The target is an N-acetyltransferase domain-containing protein from Pseudomonadota.

Target sequence: MKKLGIFINDQPAFEYDRSIELDGRQAAFLVKMDHDMDRGFRIHGELVSDPDVRQKATFVAMNLLKALRQQDQGKIAVSCAYISRRLPHVIEVHARDQDDRIHIEFVEEH

Starting minibinder sequence: SEKDSLKIFDLNERIDGYPKEEQEIIKSFAGKNSFFFLSKEKKKEILETLDRIEKKLDKEAKEAQ

Folding the sequences together gives this model.
């Protein structure tokens, strides 16, 4: 059984079932997210103009924190699906409030 | 003009602007996953932490504009 765990300052906050199959429209939506992010975005005020998959997943994880605060189940699930599909070896996402910044860490299975 | 290619991107704002049929696709991602599986006390603590985190992220985005 494979899960993706979301942790906030080391507290478990959400658990996503990564075994869920996506249909074609859901998979296409993740591609749309990729294309939107190809326009570039800022992480900690710094422009990322040609993001790689890890940078995109980091940006999605930061937006996941907003979705969790809003308790928006759709946005939470799509964000977790994105991270799970693009980083298939990641089993935990940690958000830590350190040094006046939010740090995202991906923990991979061995 | 390069203004649109370098603007700060907020994925949640972009998602909220999608057509209604795509909003229905987003809702379809929701399932049996639990938001919090800890005690009600820990849930309150996590939500308060998320509120502080969101304020910091919003401040960073505003300063980058």

Every structure and every verdict on binding here is a computed prediction, and none has been measured.

What does the replacement F29L do in the binder's second helix?

Result: Computed binding is about the same, and the starting design remains the parent. The phenylalanine spreads across target L22, Q26, F29, L30, A77, V78 and A81, whereas leucine reaches only Q26 and V78. The contacts do not explain why giving up so much of this largely hydrophobic patch costs so little.

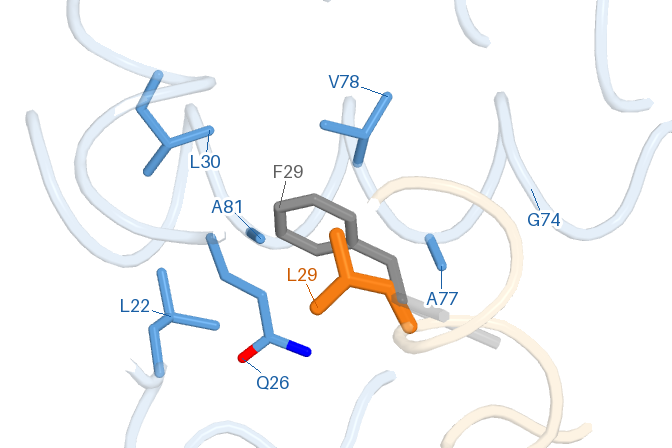
F29L is shown with target L22, Q26, L30, A77, V78 and A81, with the old side chain gray, the new one orange and target residues blue. In every panel, a dashed line is a polar contact in that particular model; the text goes by what most predictions agree on, which may be fewer bonds.

How does Y18E, in the loop after the binder's first helix, fare?

Result: It is predicted to be harmless but no gain, so the parent stays. Tyrosine lies against target F29 and K32 and hydrogen-bonds to D36. Glutamate still touches F29 and forms a salt bridge with K32, which may offset the lost hydrogen bond.

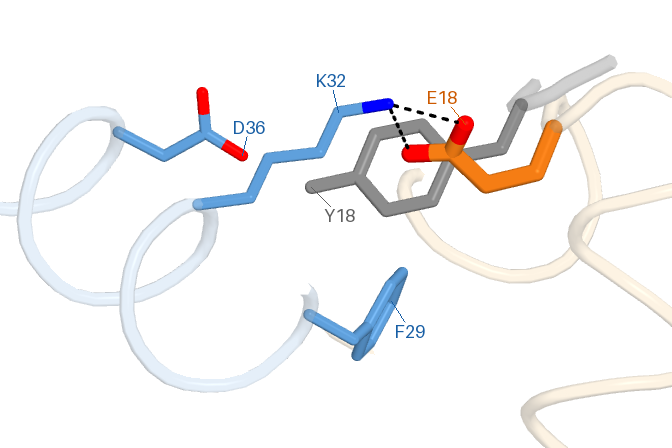
Y18E is shown with target F29, K32 and D36.

What happens with L50M in the binder's third helix?

Result: Predicted affinity decreases, and the variant is dropped. Leucine nestles among target I8, L65, L68 and R69, while methionine loses L68. Both are hydrophobic, so shape probably matters: branched leucine may fill this site better than a flexible, unbranched chain.

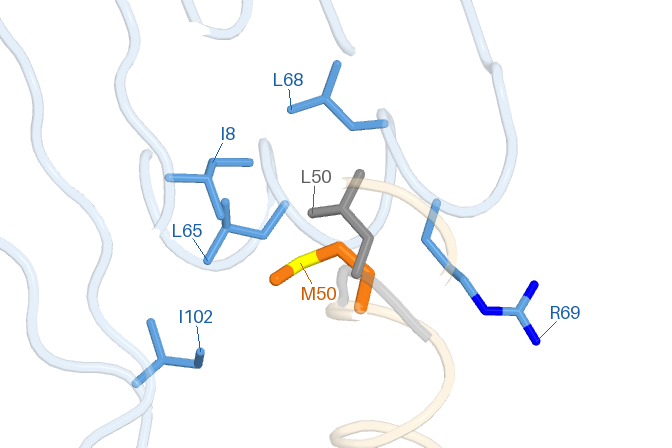
L50M is shown with target I8, L65, L68 and R69.

What follows from N33Q, in the loop after the binder's second helix?

Result: The modelled interface improves, and this variant becomes the parent. Asparagine touches target F14. Glutamine, longer by a methylene, instead rests against Y16 and D17 and hydrogen-bonds to the D17 backbone. The extra reach likely lets its amide anchor the loop to this target strand.

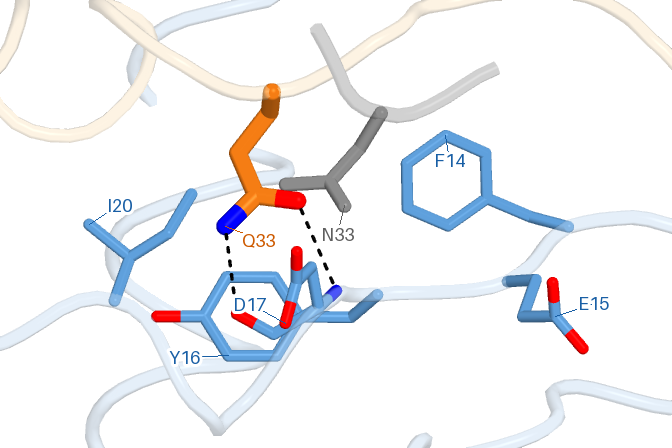
N33Q is shown with target F14, Y16 and D17.

How does the binder's third helix respond to E54P?

Result: Computed binding goes down, so the N33Q parent stands. Glutamate lies against target K66, whereas proline touches R69, and the salt bridge from binder D58 to target K66 disappears. Proline removes a negative charge beside basic residues and lacks the backbone NH a helix needs; either could be responsible.

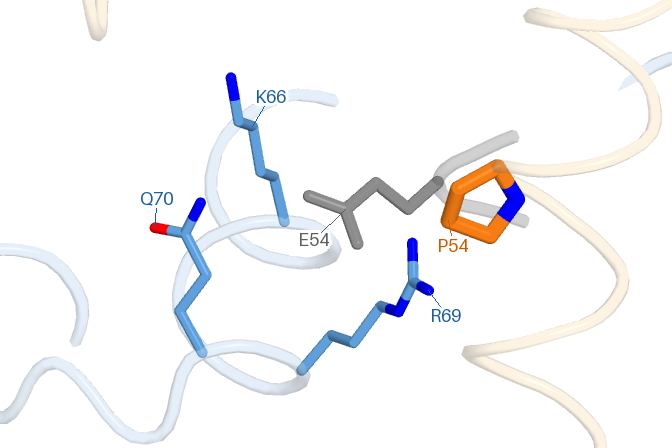
E54P is shown with target K66 and R69.

What is the effect of N12Q+L50W, in the binder's first and third helices?

Result: The predicted effect is negative, and neither replacement is kept. Where N12 only grazes the target, Q12 hydrogen-bonds to the backbone of target N63 and contacts K66 and K75. W50 gains target K66 but gives up I8 and L68. Tryptophan may be too bulky here, although the two effects cannot be separated.

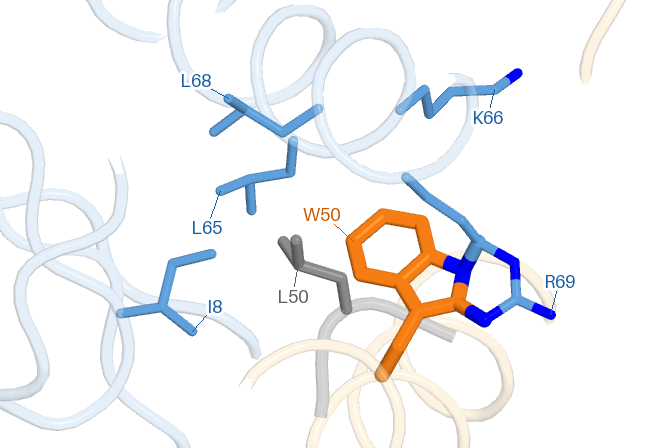
L50W is shown with target I8, L65, K66, L68 and R69.

What about I25D in the binder's second helix with D51Q+L57W in its third?

Result: The modelled interface deteriorates sharply, and the parent is retained. D25 trades isoleucine's packing against target R25, Q26 and F29 for a salt bridge with R25. Q51 loses the salt bridge to target R69, and W57 keeps target M62 but leaves K66 and I102. Lost packing and lost charge pairing are both plausible causes.

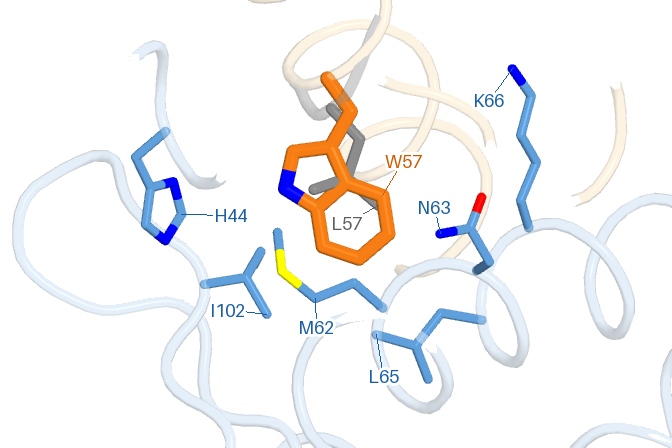
L57W is shown with target M62, K66 and I102.

How do the binder's loops take Y18F+F35L+F36S?

Result: Predicted affinity increases, and the new parent carries all three. F18 stays against target F29 and K32 without the hydrogen bond to D36. L35 keeps target F14, Q73 and I76, adding A77 and a hydrogen bond from its own backbone to Q73. Position 36 makes little contact either way, while binder F37 now meets target F14 and Q71. Smaller side chains may let this loop settle closer, but the variant alone cannot assign credit.

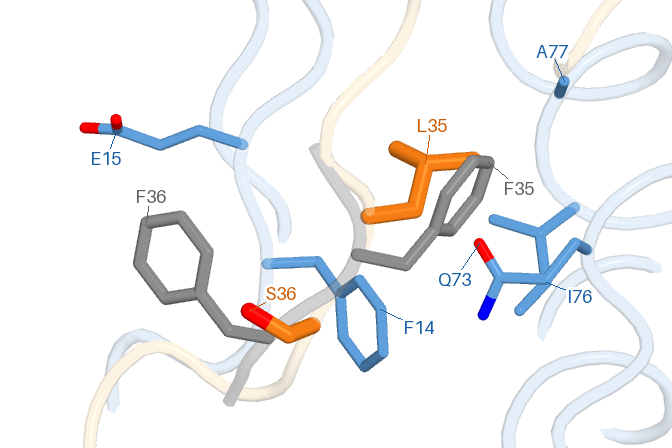
F35L+F36S is shown with target F14, Q73, I76 and A77.

What does Q33S do in the same binder loop as position 35?

Result: It is predicted to be harmful and is discarded. Glutamine's contacts with target Y16 and D17, including the hydrogen bond, give way to glancing contact with Y16, I20 and A77. Serine, like the original asparagine, seems too short to reach the D17 backbone.

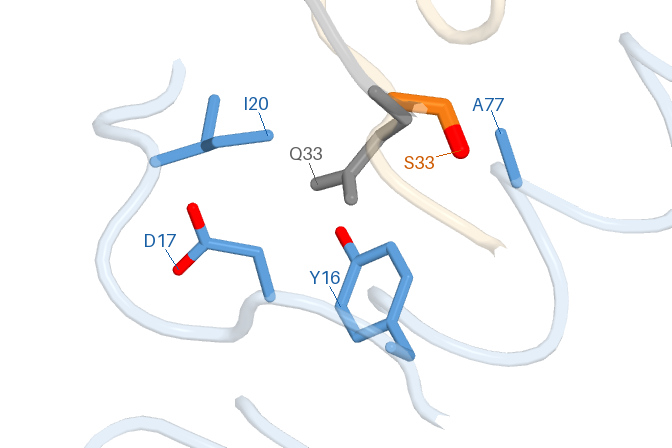
Q33S is shown with target Y16, D17, I20 and A77.

What happens when L35F alone restores that loop's original phenylalanine?

Result: Computed binding goes down, so leucine stays. The ring retains leucine's partners and adds target Y16, but binder K32 loses target I20 and binder F37 loses target Q71. The larger residue may displace its neighbours, and the reversal suggests that F35L contributed to the earlier gain.

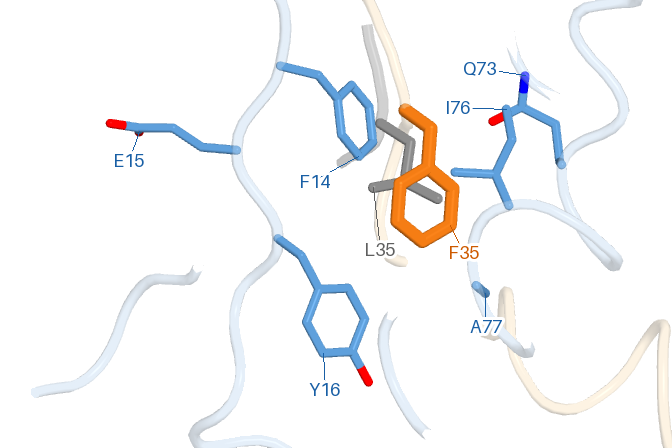
L35F is shown with target F14, Y16, Q73, I76 and A77.

How does F18Y+Q33S+S36N, all in binder loops, compare with the parent?

Result: The modelled interface deteriorates, and the parent is unchanged. Y18 recovers its hydrogen bond to target D36, S33 again loses the one to target D17, and N36 has no lasting contact. Binder F37 also slips off target F14 and Q71. Q33S is predicted to be harmful alone, so the other replacements need not be at fault.

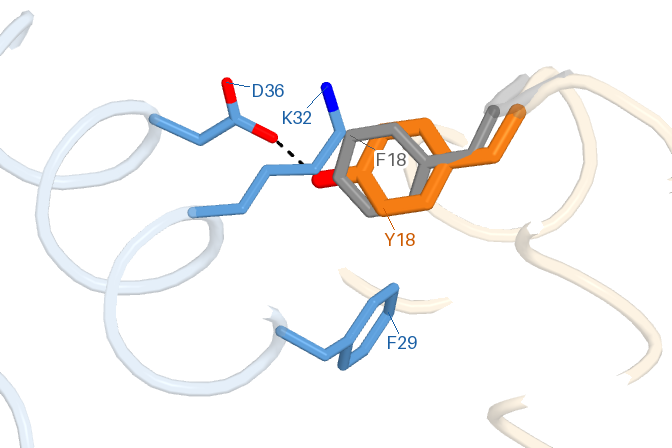
F18Y is shown with target F29, K32 and D36.

What comes of E54Y in the binder's third helix?

Result: Predicted affinity decreases, and glutamate is kept. In this parent, E54 lies against target K66 and R69 and forms a salt bridge with R69. Tyrosine touches both but cannot pair charges, and binder D58 again loses its bridge to K66. Together with the proline variant, this suggests the basic patch favors an acidic partner.

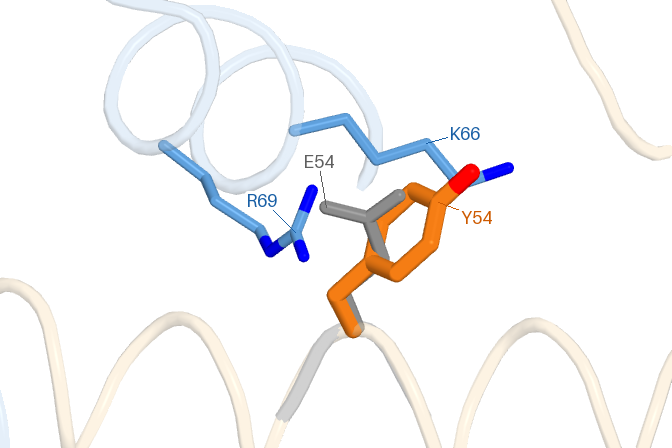
E54Y is shown with target K66 and R69.

And what of L50D, in the same binder helix?

Result: The predicted effect is strongly negative, and the parent holds. Aspartate keeps only target R69, abandoning I8, L65 and L68. A short, charged side chain probably leaves these hydrophobic residues uncovered and is costly to strip of water, even with an arginine nearby.

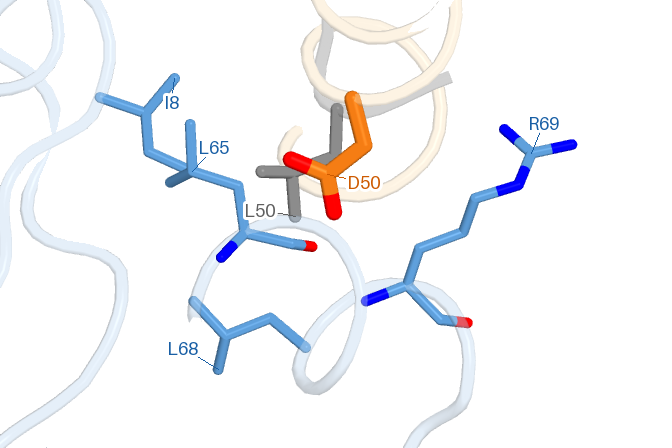
L50D is shown with target I8, L65, L68 and R69.

What does E60P do near the end of the binder's third helix?

Result: Computed binding goes down steeply, and the variant is set aside. Glutamate rests against target H44 and hydrogen-bonds to it; proline only brushes it. Binder A61 gains a backbone hydrogen bond with H44, but binder A64 loses target G45. A distorted helix end may compound the lost side-chain bond.

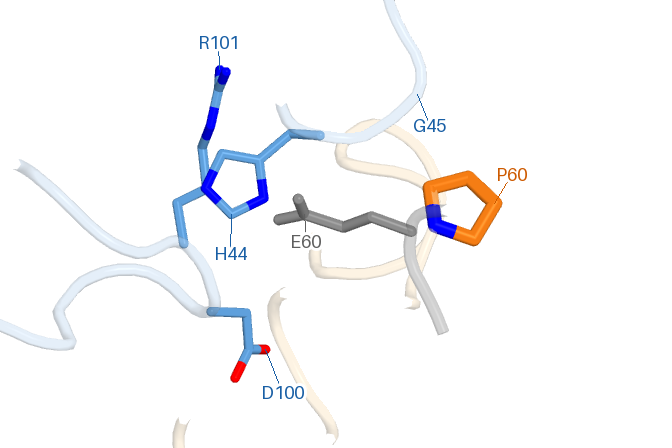
E60P is shown with target H44 and G45.

How does F37M, in the loop before the binder's third helix, turn out?

Result: This replacement is predicted to be harmful and is not adopted. Phenylalanine spans target F14 and Q71, while methionine keeps only F14, and the backbone of binder L35 loses its hydrogen bond to target Q73. A rigid, flat ring may brace the loop better.

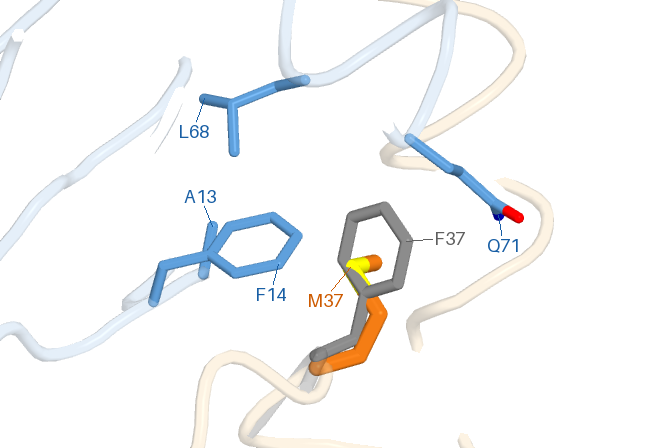
F37M is shown with target F14 and Q71.

What is the effect of F9N, just before the binder's first helix?

Result: Predicted affinity is essentially unchanged, and the parent carries on. In this parent, phenylalanine only skims target F59. Asparagine instead contacts target R42 and hydrogen-bonds to its backbone. The new bond may merely replace one to water, leaving no net gain.

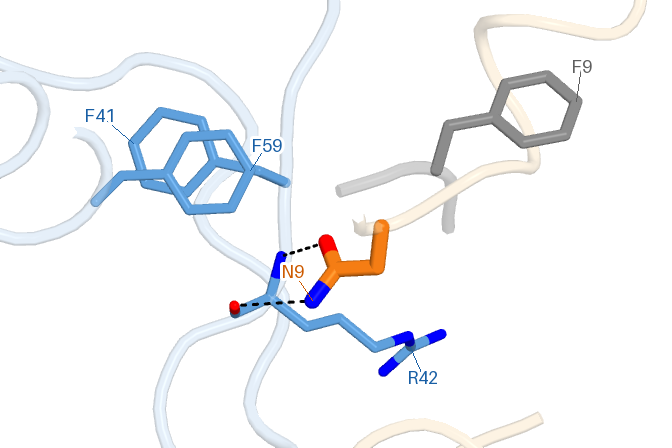
F9N is shown with target R42 and F59.

What does I46L+L50F+K56Y do along the binder's third helix?

Result: Predicted affinity decreases greatly, and none is carried forward. L46 keeps isoleucine's contacts with target I8 and A13, but F50 loses target L65. Y56 touches target D97, D100 and I102, without lysine's salt bridge to D97 or hydrogen bond to the D99 backbone. Poor fit at 50 and lost charge at 56 are likely suspects, though neither is isolated.

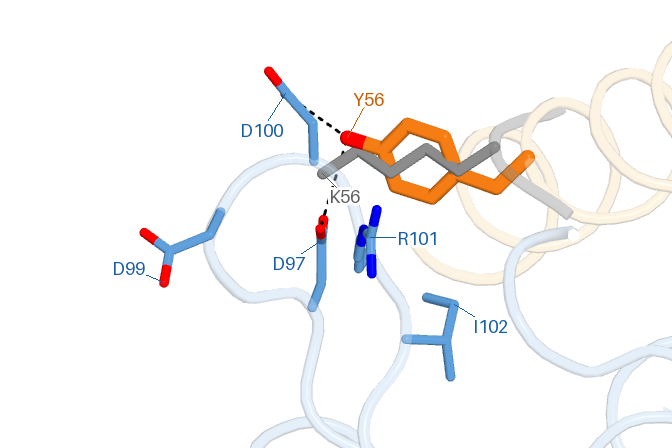
K56Y is shown with target D97, D99, D100 and I102.

How does I46E fare on its own in that binder helix?

Result: The modelled interface deteriorates severely, so the parent stays. Isoleucine touches target I8 and A13, while glutamate keeps only A13 and finds no salt bridge. An unpaired charge beside nonpolar residues is probably costly, and binder L35 also loses contacts with target Q73 and A77.

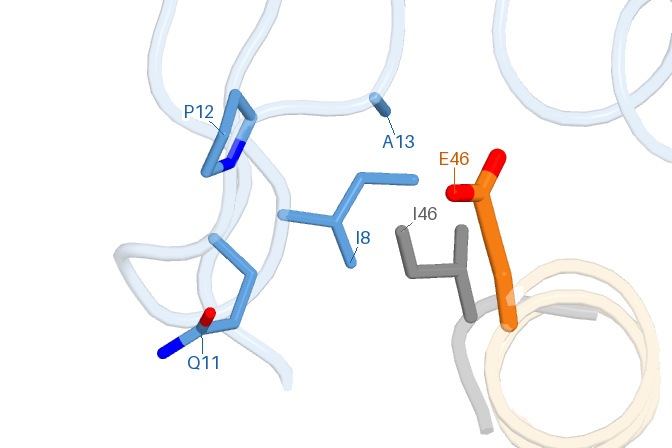
I46E is shown with target I8 and A13.

What happens with F18L+I46V, in the binder's loop after the first helix and in its third helix?

Result: Computed binding goes up, and both replacements are kept. L18 retains target F29 but leaves K32, and V46 only grazes target I8, Q11 and A13. Elsewhere, binder S5 gains target G40, and binder L6 gains target D36 and M37. The local contacts do not explain the gain, and neither replacement can claim it alone. Valine's tolerance suggests that glutamate's problem at 46 is charge more than lost contact.

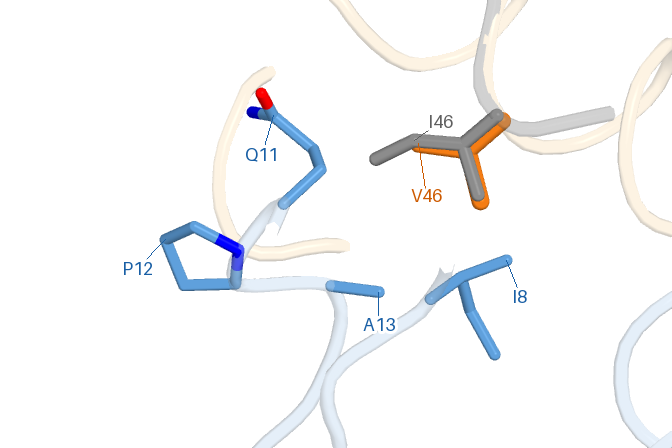
I46V is shown with target I8, Q11 and A13.

This last variant is the best overall. It differs from the start by Y18L+N33Q+F35L+F36S+I46V, with far better computed binding and a confidently predicted interface.

Final sequence: SEKDSLKIFDLNERIDGLPKEEQEIIKSFAGKQSLSFLSKEKKKEVLETLDRIEKKLDKEAKEAQ

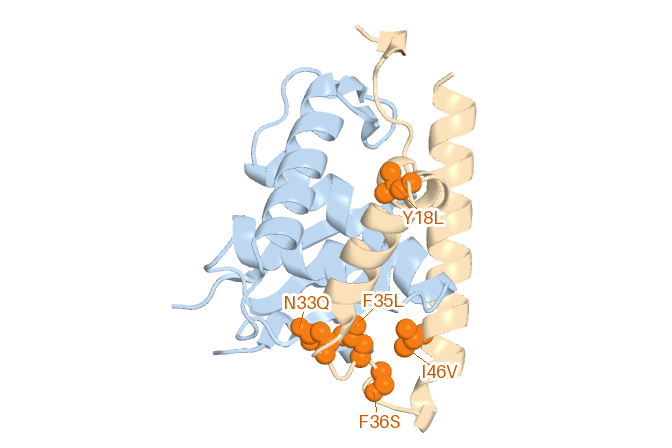
The final complex is shown with the target pale blue, the binder pale orange and side chains that differ from the start as orange spheres.

For this target, the predictions favor well-fitted hydrophobic side chains over sheer bulk. Binder position 50 prefers leucine against target I8, L65, L68 and R69, and nearby 46 suits a modest nonpolar residue. Along the target strand around F14 to D17, the binder loop does best with glutamine at 33, leucine at 35 and phenylalanine at 37. Binder F29 covers a broad patch, though leucine is tolerated, and positions 9 and 18 also accept quite different side chains.

Among polar contacts, the predictions favor glutamate at binder 54, facing target K66 and R69, and at 60, facing target H44. Lysine at 56 pairs with target D97, though it is never tested alone. They argue against acidic residues at 46 or 50, proline at 54 or 60, a short side chain at 33, and an aromatic ring at 35 or, less certainly, at 50.